# Nanobody changes at a strand-and-loop face of an EfeO-type cupredoxin-like domain

The surface covered by the nanobody was a stretch of β-sheet and its adjoining loops on an EfeO-type cupredoxin-like domain-containing protein from the Bacteroidota/Chlorobiota group. Valine, isoleucine and proline side chains formed a nonpolar patch there, bordered by several acidic residues and an arginine. All structures and effects described here were computed, not measured.

Target sequence: MTPEDGAGHGVTMQDGVQVVEITAGASGYEPGQITLQAGVPARLIFTRTTPSACLEQVMIPDFGIEATDLPMNEPVVIEFTPTEAGTFSFICGMNMQHGTLVVQS

Starting nanobody (VHH): QVQLQESGGGLVQPGGSLRLSCAASGFTSSIKVVGWFRQAPGKEREFVAASLWNYPFTNYADSVKGRFTISTDNAKNTVYLQMNSLNSGDTAVYYCAASTSLRGSIRREKNYRYWGQGTQVTVSS

A model of the two together, with the target as the first chain:
């Protein structure tokens, strides 16, 4: 499978879990958009590489993921099962950087 | 429940190598992440390396990058730590750790539920 090319599609299925690695960097989230399947457990691995105060935390409010600390250069795992199809956001703690979370049926 | 047992520690000269093993038993199909931590005398236990279980993602403390390699053998339920170019700062008790649930940093010991008893590594001339 071809790696993502900037469209934000680096999802890998492993043991029934959809795994995505996300960098929170100087230009925001990379990938900036991820596509998940509804009803399938998701594992997001965030690594912050910028000192930006906004990106010190990430939230996914529509799925009940409250502000989660992203210490500099430490991979942080967030797991949840996206239950509804639609277009949602993952956002930094100050709501100034946004990533797009597309969930398909 | 998961039980972890380390082996492979010992005495080694500076510049030498050791390979640590960690055998997992019990409900190992539920493991999501594994890691190695170490504790030198009089110091807090510190992160060394971590790997997601059955997914090619690893992370290392800066002090060991390029010298240590964490790996897993899923068929044997075993985690390894290959330690090369050892120096006196690597002297410590090394602990294998695992979790069946993970939310948060894979570098923080508080996020690992299961721990081995530790194996001593001593680097001395």
């Amino acid at each position: 499978m071809t790696p993502e090319d900037g469209a934000g599609h680096g999802v890998t299925m492993q043991d029934g879990v959809q795994v995505v690695e996300i960098t929170a960097g100087a230009s925001g989230y990379e990938p900036g958009q991820i596509t998940l399947q509804a009803g399938v457990p998701a594992r997001l691995i965030f690594t912050r590489t910028t000192p930006s105060a906004c990106l010190e935390q990430v939230m996914i409010p529509d799925f009940g993921i409250e502000a989660t600390d992203l210490p500099m250069n430490e991979p942080v795992v967030i797991e949840f099962t996206p239950t509804e199809a639609g277009t949602f956001s993952f956002i930094c703690g100050m709501n100034m950087q946004h990533g797009t979370l597309v969930v398909q049926s | 429940q998961v039980q972890l047992q380390e082996s492979g520690g010992g005495l080694v000269q500076p510049g030498g190598s050791l390979r640590l093993s960690c055998a997992a038993s019990g409900f190992t199909s539920s493991i999501k992440v594994v890691g190695w931590f170490r504790q030198a005398p009089g110091k807090e236990r510190e992160f060394v390396a971590a790997s997601l279980w059955n997914y090619p993602f690893t992370n290392y403390a800066d002090s060991v990058k390029g010298r240590f390699t964490i790996s897993t053998d899923n068929a044997k339920n075993t985690v390894y730590l290959q330690m090369n170019s050892l120096n006196s700062g690597d002297t410590a008790v090394y602990y294998c750790a695992a979790s069946t649930s993970l939310r948060g940093s894979i570098r923080r010991e508080k996020n690992y539920r299961y721990w081995g008893q530790g194996t001593q590594v001593t680097v001395s001339s």

Residues were numbered sequentially along each chain, not by an antibody scheme. In the starting design, CDR3 lay along a target strand, with binder G104 and I106 forming backbone-to-backbone hydrogen bonds with target V77 and P75. CDR2 covered the sheet around target V19, E21 and I45, while CDR1 approached target R43 and E79. Each mutant was made from, and compared with, the best design so far, called the reference.

## 1. K32E/I106F

Combining K32E in CDR1 with I106F in CDR3 was computed to be strongly unfavorable. Binder K32 had formed a salt bridge with target E79, and I106 had both hydrogen-bonded to and rested against target P75. The mutant could not be placed reliably on the target, so its contacts were unknown and neither change could be singled out. The starting design remained the reference.

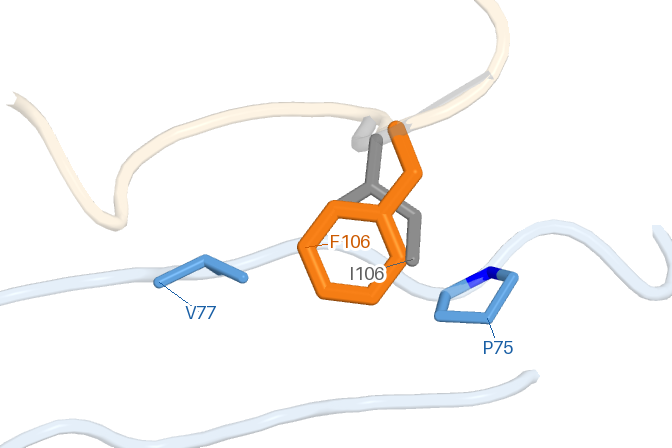
I106F near target P75 and V77 (blue), with the mutant laid onto the earlier design's pose, the old side chain in gray and the new one in orange. Only one of the repeated predictions is pictured each time, with dashes for its possible hydrogen bonds; the discussion ignores those that don't recur across predictions.

## 2. N54D

The CDR2 change N54D left predicted binding about the same and was not kept. The backbone hydrogen bond to target Q14 survived, but the hydrogen bond to target D15 gave way to a close pairing of negative charges. Binder R107 also lost its bond to the backbone of target N73. Neither lost bond appeared to contribute much.

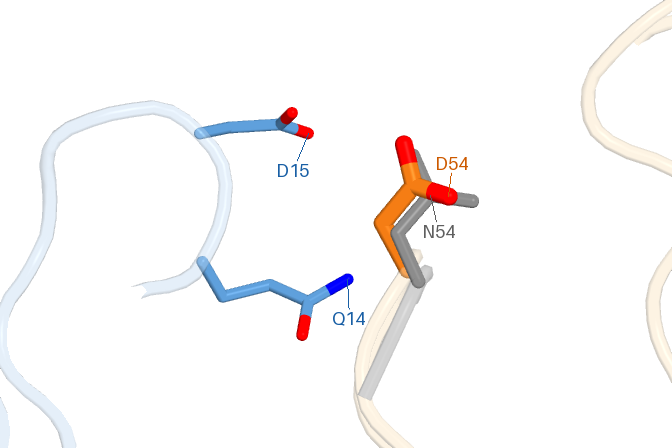
N54D beside target Q14 and D15.

## 3. K32A

With K32A in CDR1, the nanobody was predicted to bind better. The lysine had paired with target E79 but also sat close to the positive target R43, whereas alanine only grazed them. Relief of that repulsion, or of crowding, plausibly outweighed the lost salt bridge. Elsewhere, binder N54 settled against target Q14, and R107 lost its bond to target N73. This mutant became the reference.

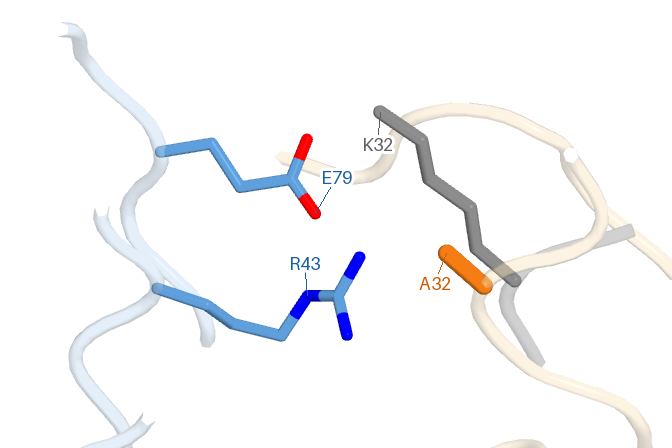
K32A with target R43 and E79.

## 4. L102F/E109P

Two CDR3 changes, L102F/E109P, were together computed to be favorable. Phenylalanine lay against target V77 as leucine had, and its backbone gained a hydrogen bond to target E79. Binder L52 gained contact with target R43, while Y55 lost contact with target I45. Position 109 had no lasting target contact before or after, though proline may have stiffened the loop. The two effects were not separated, and both changes were carried forward.

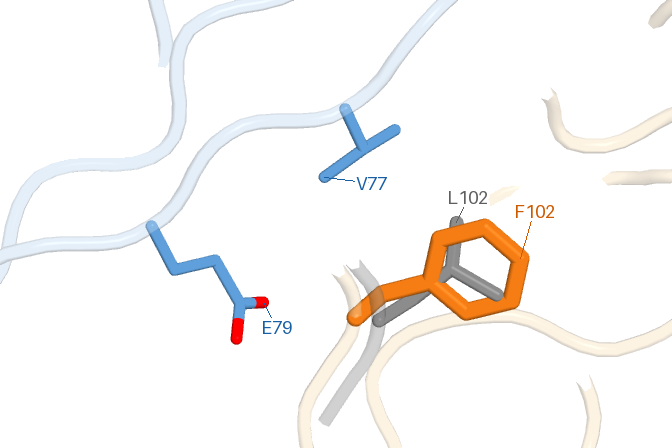
L102F next to target V77 and E79.

## 5. S101R/R107N

The CDR3 mutant S101R/R107N was predicted to bind better. Position 101 only brushed target E79 with either side chain, and asparagine at 107 leaned on target E74 as arginine had. The contacts therefore did not explain the gain or show which change supplied it. Both joined K32A/L102F/E109P in the reference.

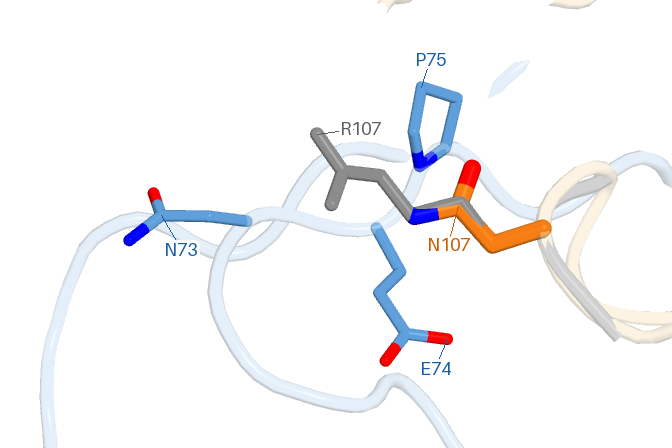
R107N alongside target N73, E74 and P75.

## 6. Y55V/F102W

Y55V in CDR2, paired with F102W in CDR3, gave much worse predicted binding. The tyrosine had spread across target T12, Q14, V19 and E21 and hydrogen-bonded to E21. Valine, shorter and without a hydroxyl, reached only Q14 and V19. Tryptophan at 102 stayed against target V77 but lost the backbone bond to target E79. Either loss could have mattered, and both changes were dropped.

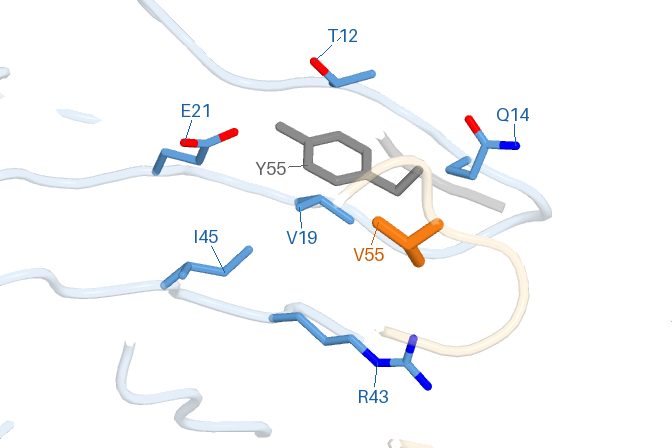
Y55V among target T12, Q14, V19, E21, R43 and I45.

## 7. R101N

R101N in CDR3 was computed to be roughly neutral. Asparagine, like arginine, made only glancing contact with target E79. A positive charge here thus seemed unnecessary, which argued against attraction to E79 as the source of the gain in mutant 5. The reference retained R101.

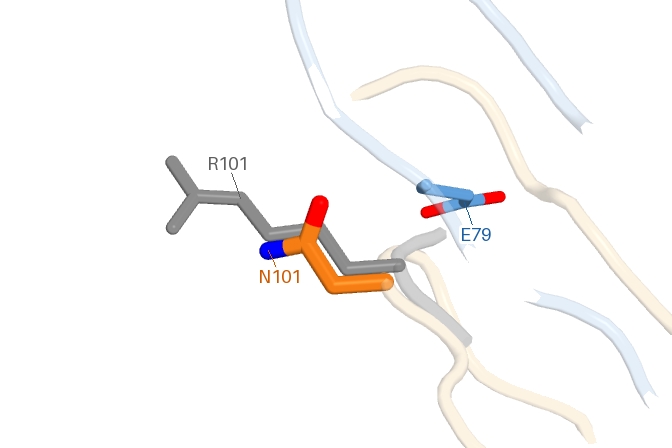
R101N near target E79.

## 8. T100E

The single CDR3 change T100E was computed to be unfavorable and was discarded. Threonine had lightly touched target R43, but glutamate formed no salt bridge with it, nor any other stable target contact. The contacts gave no clear cause, although an unpaired negative charge may have been costly near this largely acidic surface.

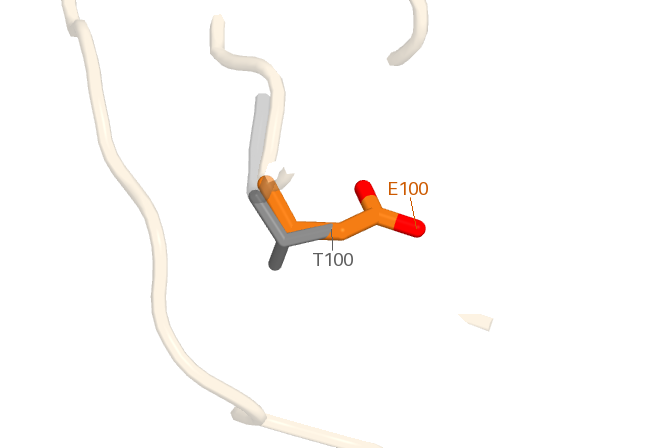
T100E, with no target residue close enough to be drawn.

## 9. A32K

Restoring the CDR1 lysine through A32K made predicted binding worse. Its charge again lay close to target R43, this time without a salt bridge to target E79, and binder F102 lost its backbone bond to E79. New contacts of binder Y55 with target I45 and binder R108 with target P71 evidently did not compensate. The result agreed with mutant 3, and alanine stayed.

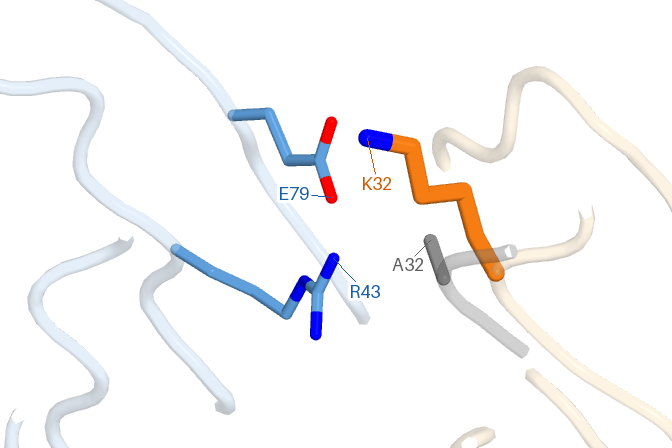
A32K beside target R43 and E79.

## 10. A32K/N107Q

When A32K was joined by N107Q in CDR3, the mutant was predicted to bind worse. Lysine pressed against target R43 despite their like charges, and the bond from binder F102 to target E79 was again lost. Glutamine at 107 kept the contact with target E74. The lysine could have accounted for the decline, leaving the role of glutamine open. Neither change was kept.

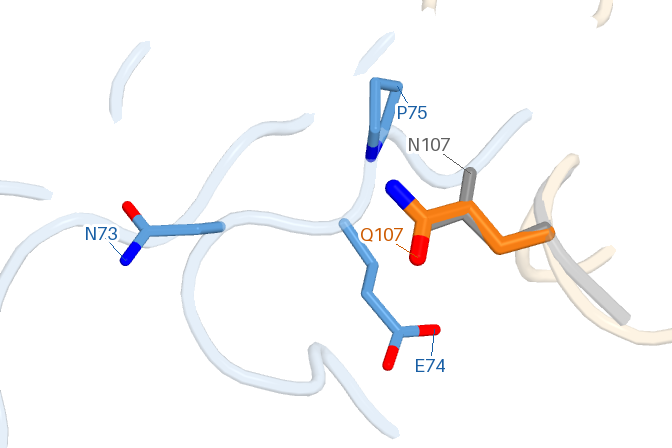
N107Q from the double mutant, with target N73, E74 and P75.

## 11. N107Q

On its own, N107Q was computed to be unfavorable. Both amide side chains rested on target E74, so the contacts did not account for the difference. Since glutamine is just one methylene longer, the shorter side chain may have fitted better beside this target loop. N107 remained in the reference.

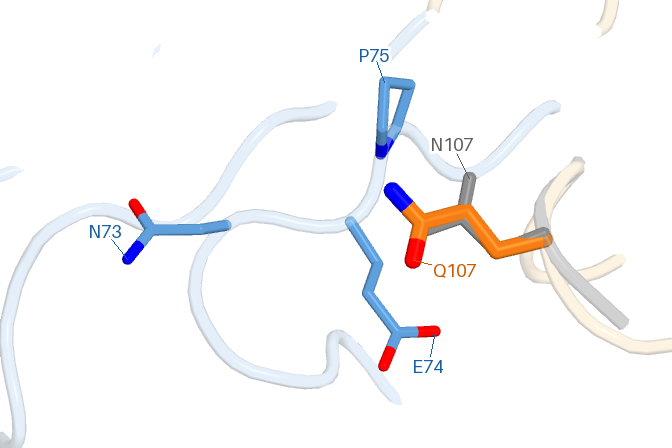
N107Q as a single change, with target N73, E74 and P75.

## 12. N59Q

Predicted binding was essentially unchanged by N59Q in CDR2. Glutamine preserved the contact with target P75 and reached far enough to hydrogen-bond to the backbone of target N73. Such a bond may do little more than replace one to water, which would explain the lack of benefit. The change was not adopted.

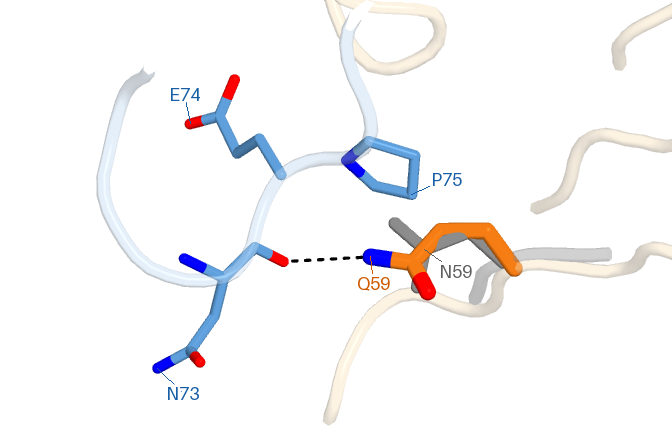
N59Q next to target N73, E74 and P75.

## 13. R101P/S105P

Placing two prolines in CDR3, R101P/S105P, was computed to be unfavorable. Position 101 still only skimmed target E79. At 105, the serine's hydrogen bond to target E74 was exchanged for nonpolar contact with target P71 and V76. Binder S30 and I31 gained backbone bonds to target R43 and A32 packed against it, while binder Y55 lost contact with target Q14.

The lost hydrogen bond or the backbone restrictions of proline may have outweighed the added contacts. The reference was unchanged.

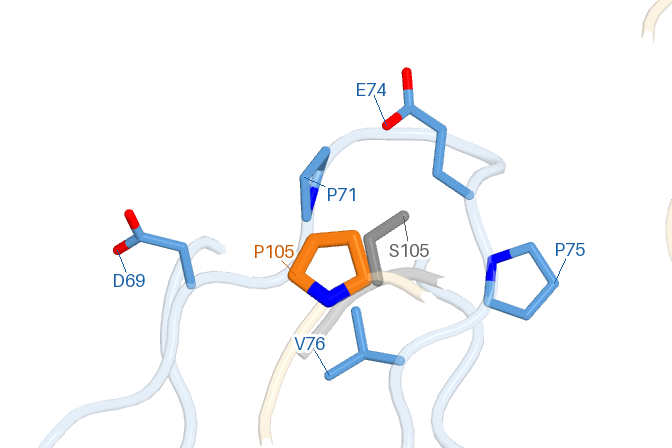
S105P amid target D69, P71, E74, P75 and V76.

## 14. A32S/I106L

The mutant carrying A32S in CDR1 and I106L in CDR3 was predicted to bind worse and was set aside. Serine formed hydrogen bonds with target R43 and E79, which alanine had scarcely reached. Leucine kept the backbone bond and packing at target P75 and extended to target V77, while binder Y55 gained target I45. These additions left the decline unexplained and showed that more contacts need not improve a prediction.

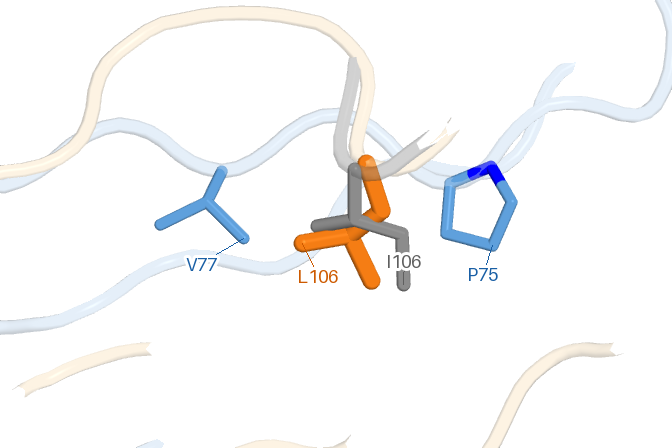
I106L with target P75 and V77.

## 15. N59V/R103N

Together, N59V in CDR2 and R103N in CDR3 were computed to be highly unfavorable. Valine still touched target P75. In the reference, binder R103 hydrogen-bonded to target T68 and the backbone of E66, whereas the shorter asparagine bonded to the backbone of target E79. Losing the link to that target loop was a plausible cause, but a branched, nonpolar residue at 59 could also have contributed. Neither was retained.

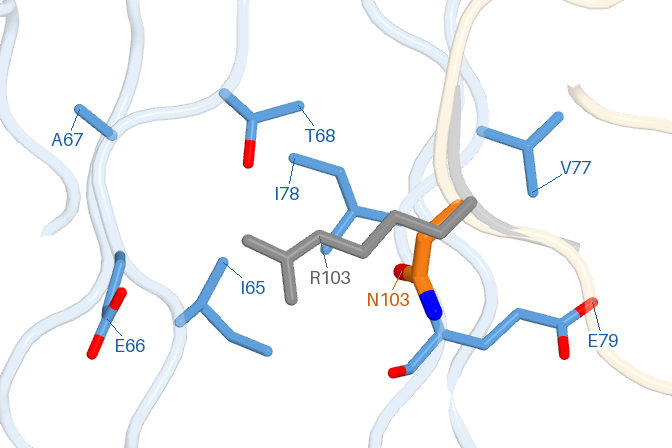
R103N with target I65 through T68 and V77 through E79.

## 16. N59I/T100E

N59I in CDR2 plus T100E in CDR3 was predicted to bind far worse and was not carried forward. Isoleucine maintained contact with target P75, glutamate again found no steady partner, and binder F102 lost its backbone bond to target E79. The drop exceeded that of T100E alone, suggesting an added cost from isoleucine. As with valine in mutant 15, a β-branched, nonpolar side chain may have been a poor substitute for an amide.

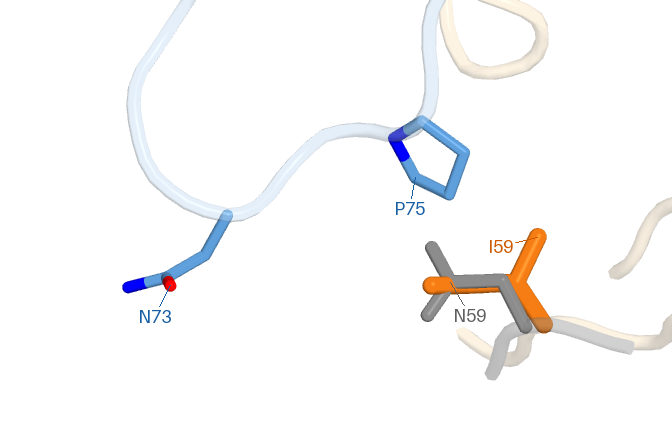
N59I near target N73 and P75.

## 17. Y55V/F57R

Replacing two CDR2 aromatics through Y55V/F57R was computed to be unfavorable. Of the tyrosine's target partners, valine retained only Q14. Arginine at 57 still lay against target E21 and P75, and added a salt bridge to E21 and a hydrogen bond to target T47, but gave up the phenylalanine's contact with target I45. The new polar bonds apparently did not make up for the lost aromatic coverage, and the reference stood.

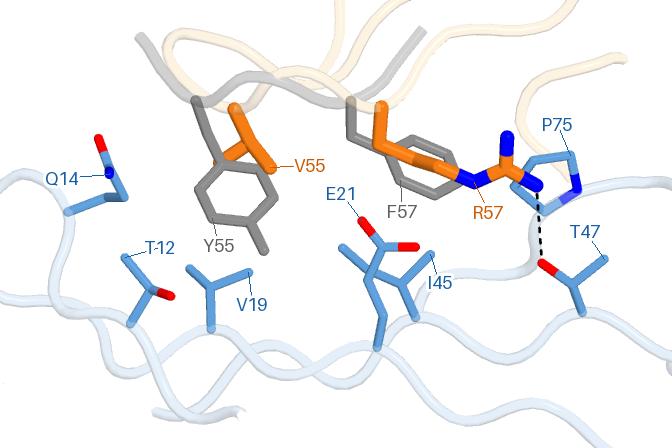
Y55V and F57R with target T12, Q14, V19, E21, I45, T47 and P75.

## 18. L52Y/I106V

For L52Y in CDR2 with I106V in CDR3, the computed effect was strongly unfavorable. Binder L52 had nestled against target R43 and I45, and I106 against target P75. No trustworthy arrangement of the mutant complex emerged, so crowding by tyrosine and looser packing by valine remained conjectures. Both changes were dropped.

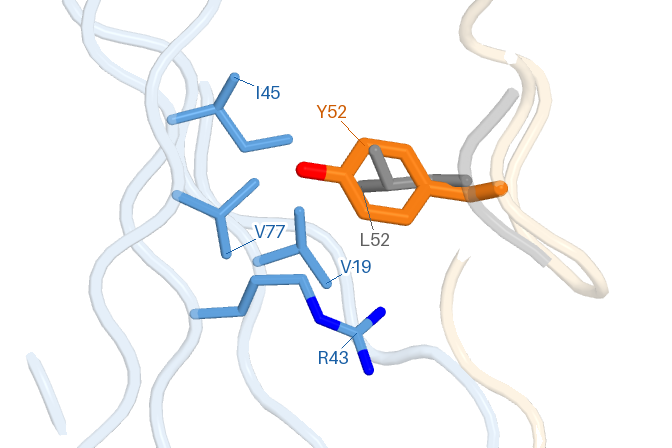
L52Y with target V19, R43, I45 and V77.

## 19. L52M/N107K

A nanobody with L52M in CDR2 and N107K in CDR3 was predicted to bind much worse and was not kept. Methionine preserved the contacts with target R43 and I45, and lysine lay against target E74 without forming a salt bridge. Binder F57 lost contact with target E21, a modest difference for so large a drop. A longer side chain at 107 may have been costly, as in mutant 11, but methionine could not be excluded.

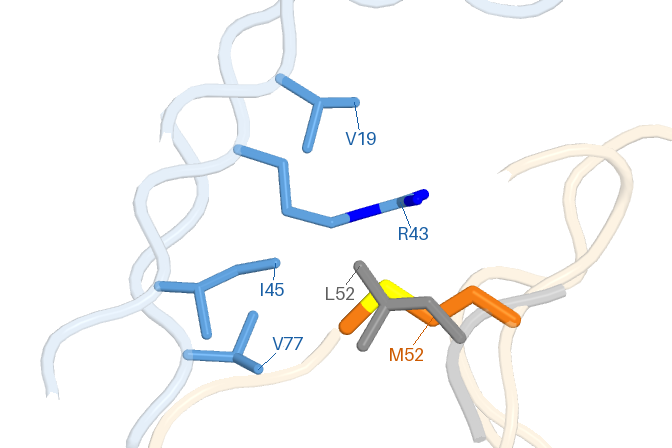
L52M beside target V19, R43, I45 and V77.

## The resulting design and the target's preferences

The best design was mutant 5, which carried K32A/S101R/L102F/R107N/E109P. It was predicted to bind far better than the starting nanobody, and its interface was modelled with confidence.

Final sequence: QVQLQESGGGLVQPGGSLRLSCAASGFTSSIAVVGWFRQAPGKEREFVAASLWNYPFTNYADSVKGRFTISTDNAKNTVYLQMNSLNSGDTAVYYCAASTRFRGSINRPKNYRYWGQGTQVTVSS

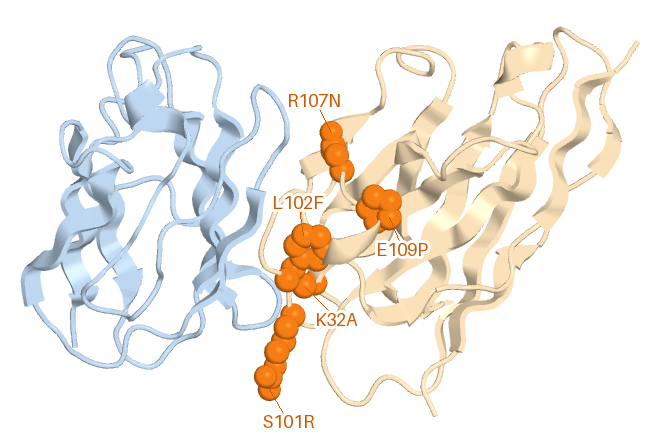
The whole final complex, with the target in pale blue, the binder in pale orange and the side chains that differ from the start as orange spheres.

The predictions favored a CDR3 held along the target strand by backbone hydrogen bonds, from binder F102, G104 and I106 to target E79, V77 and P75. Nonpolar side chains at 102 and 106 covered V77 and P75. Around them, binder R103 reached target E66 and T68, while S105, N107 and R108 gathered at target E74, with R108 supplying the salt bridge. Asparagine was preferred to glutamine at 107, whereas 101 accepted either arginine or asparagine.

In CDR2, the predictions favored leucine at 52 against target R43 and I45, tyrosine at 55 spanning the sheet and bonding to target E21, phenylalanine at 57 over target I45 and P75, and an amide at 59. The preferences at binder 52, 55, 57, 102, 103, 105, 106 and 109 came only from paired changes and were correspondingly less certain.

The clearest things to avoid were lysine at binder 32, where a small alanine was favored beside target R43, and glutamate at binder 100. Paired changes also cautioned against β-branched, nonpolar residues at 59, prolines at 101 and 105 together, and removal of the CDR2 aromatics. An extra hydrogen bond or salt bridge was not in itself a sign of better predicted binding.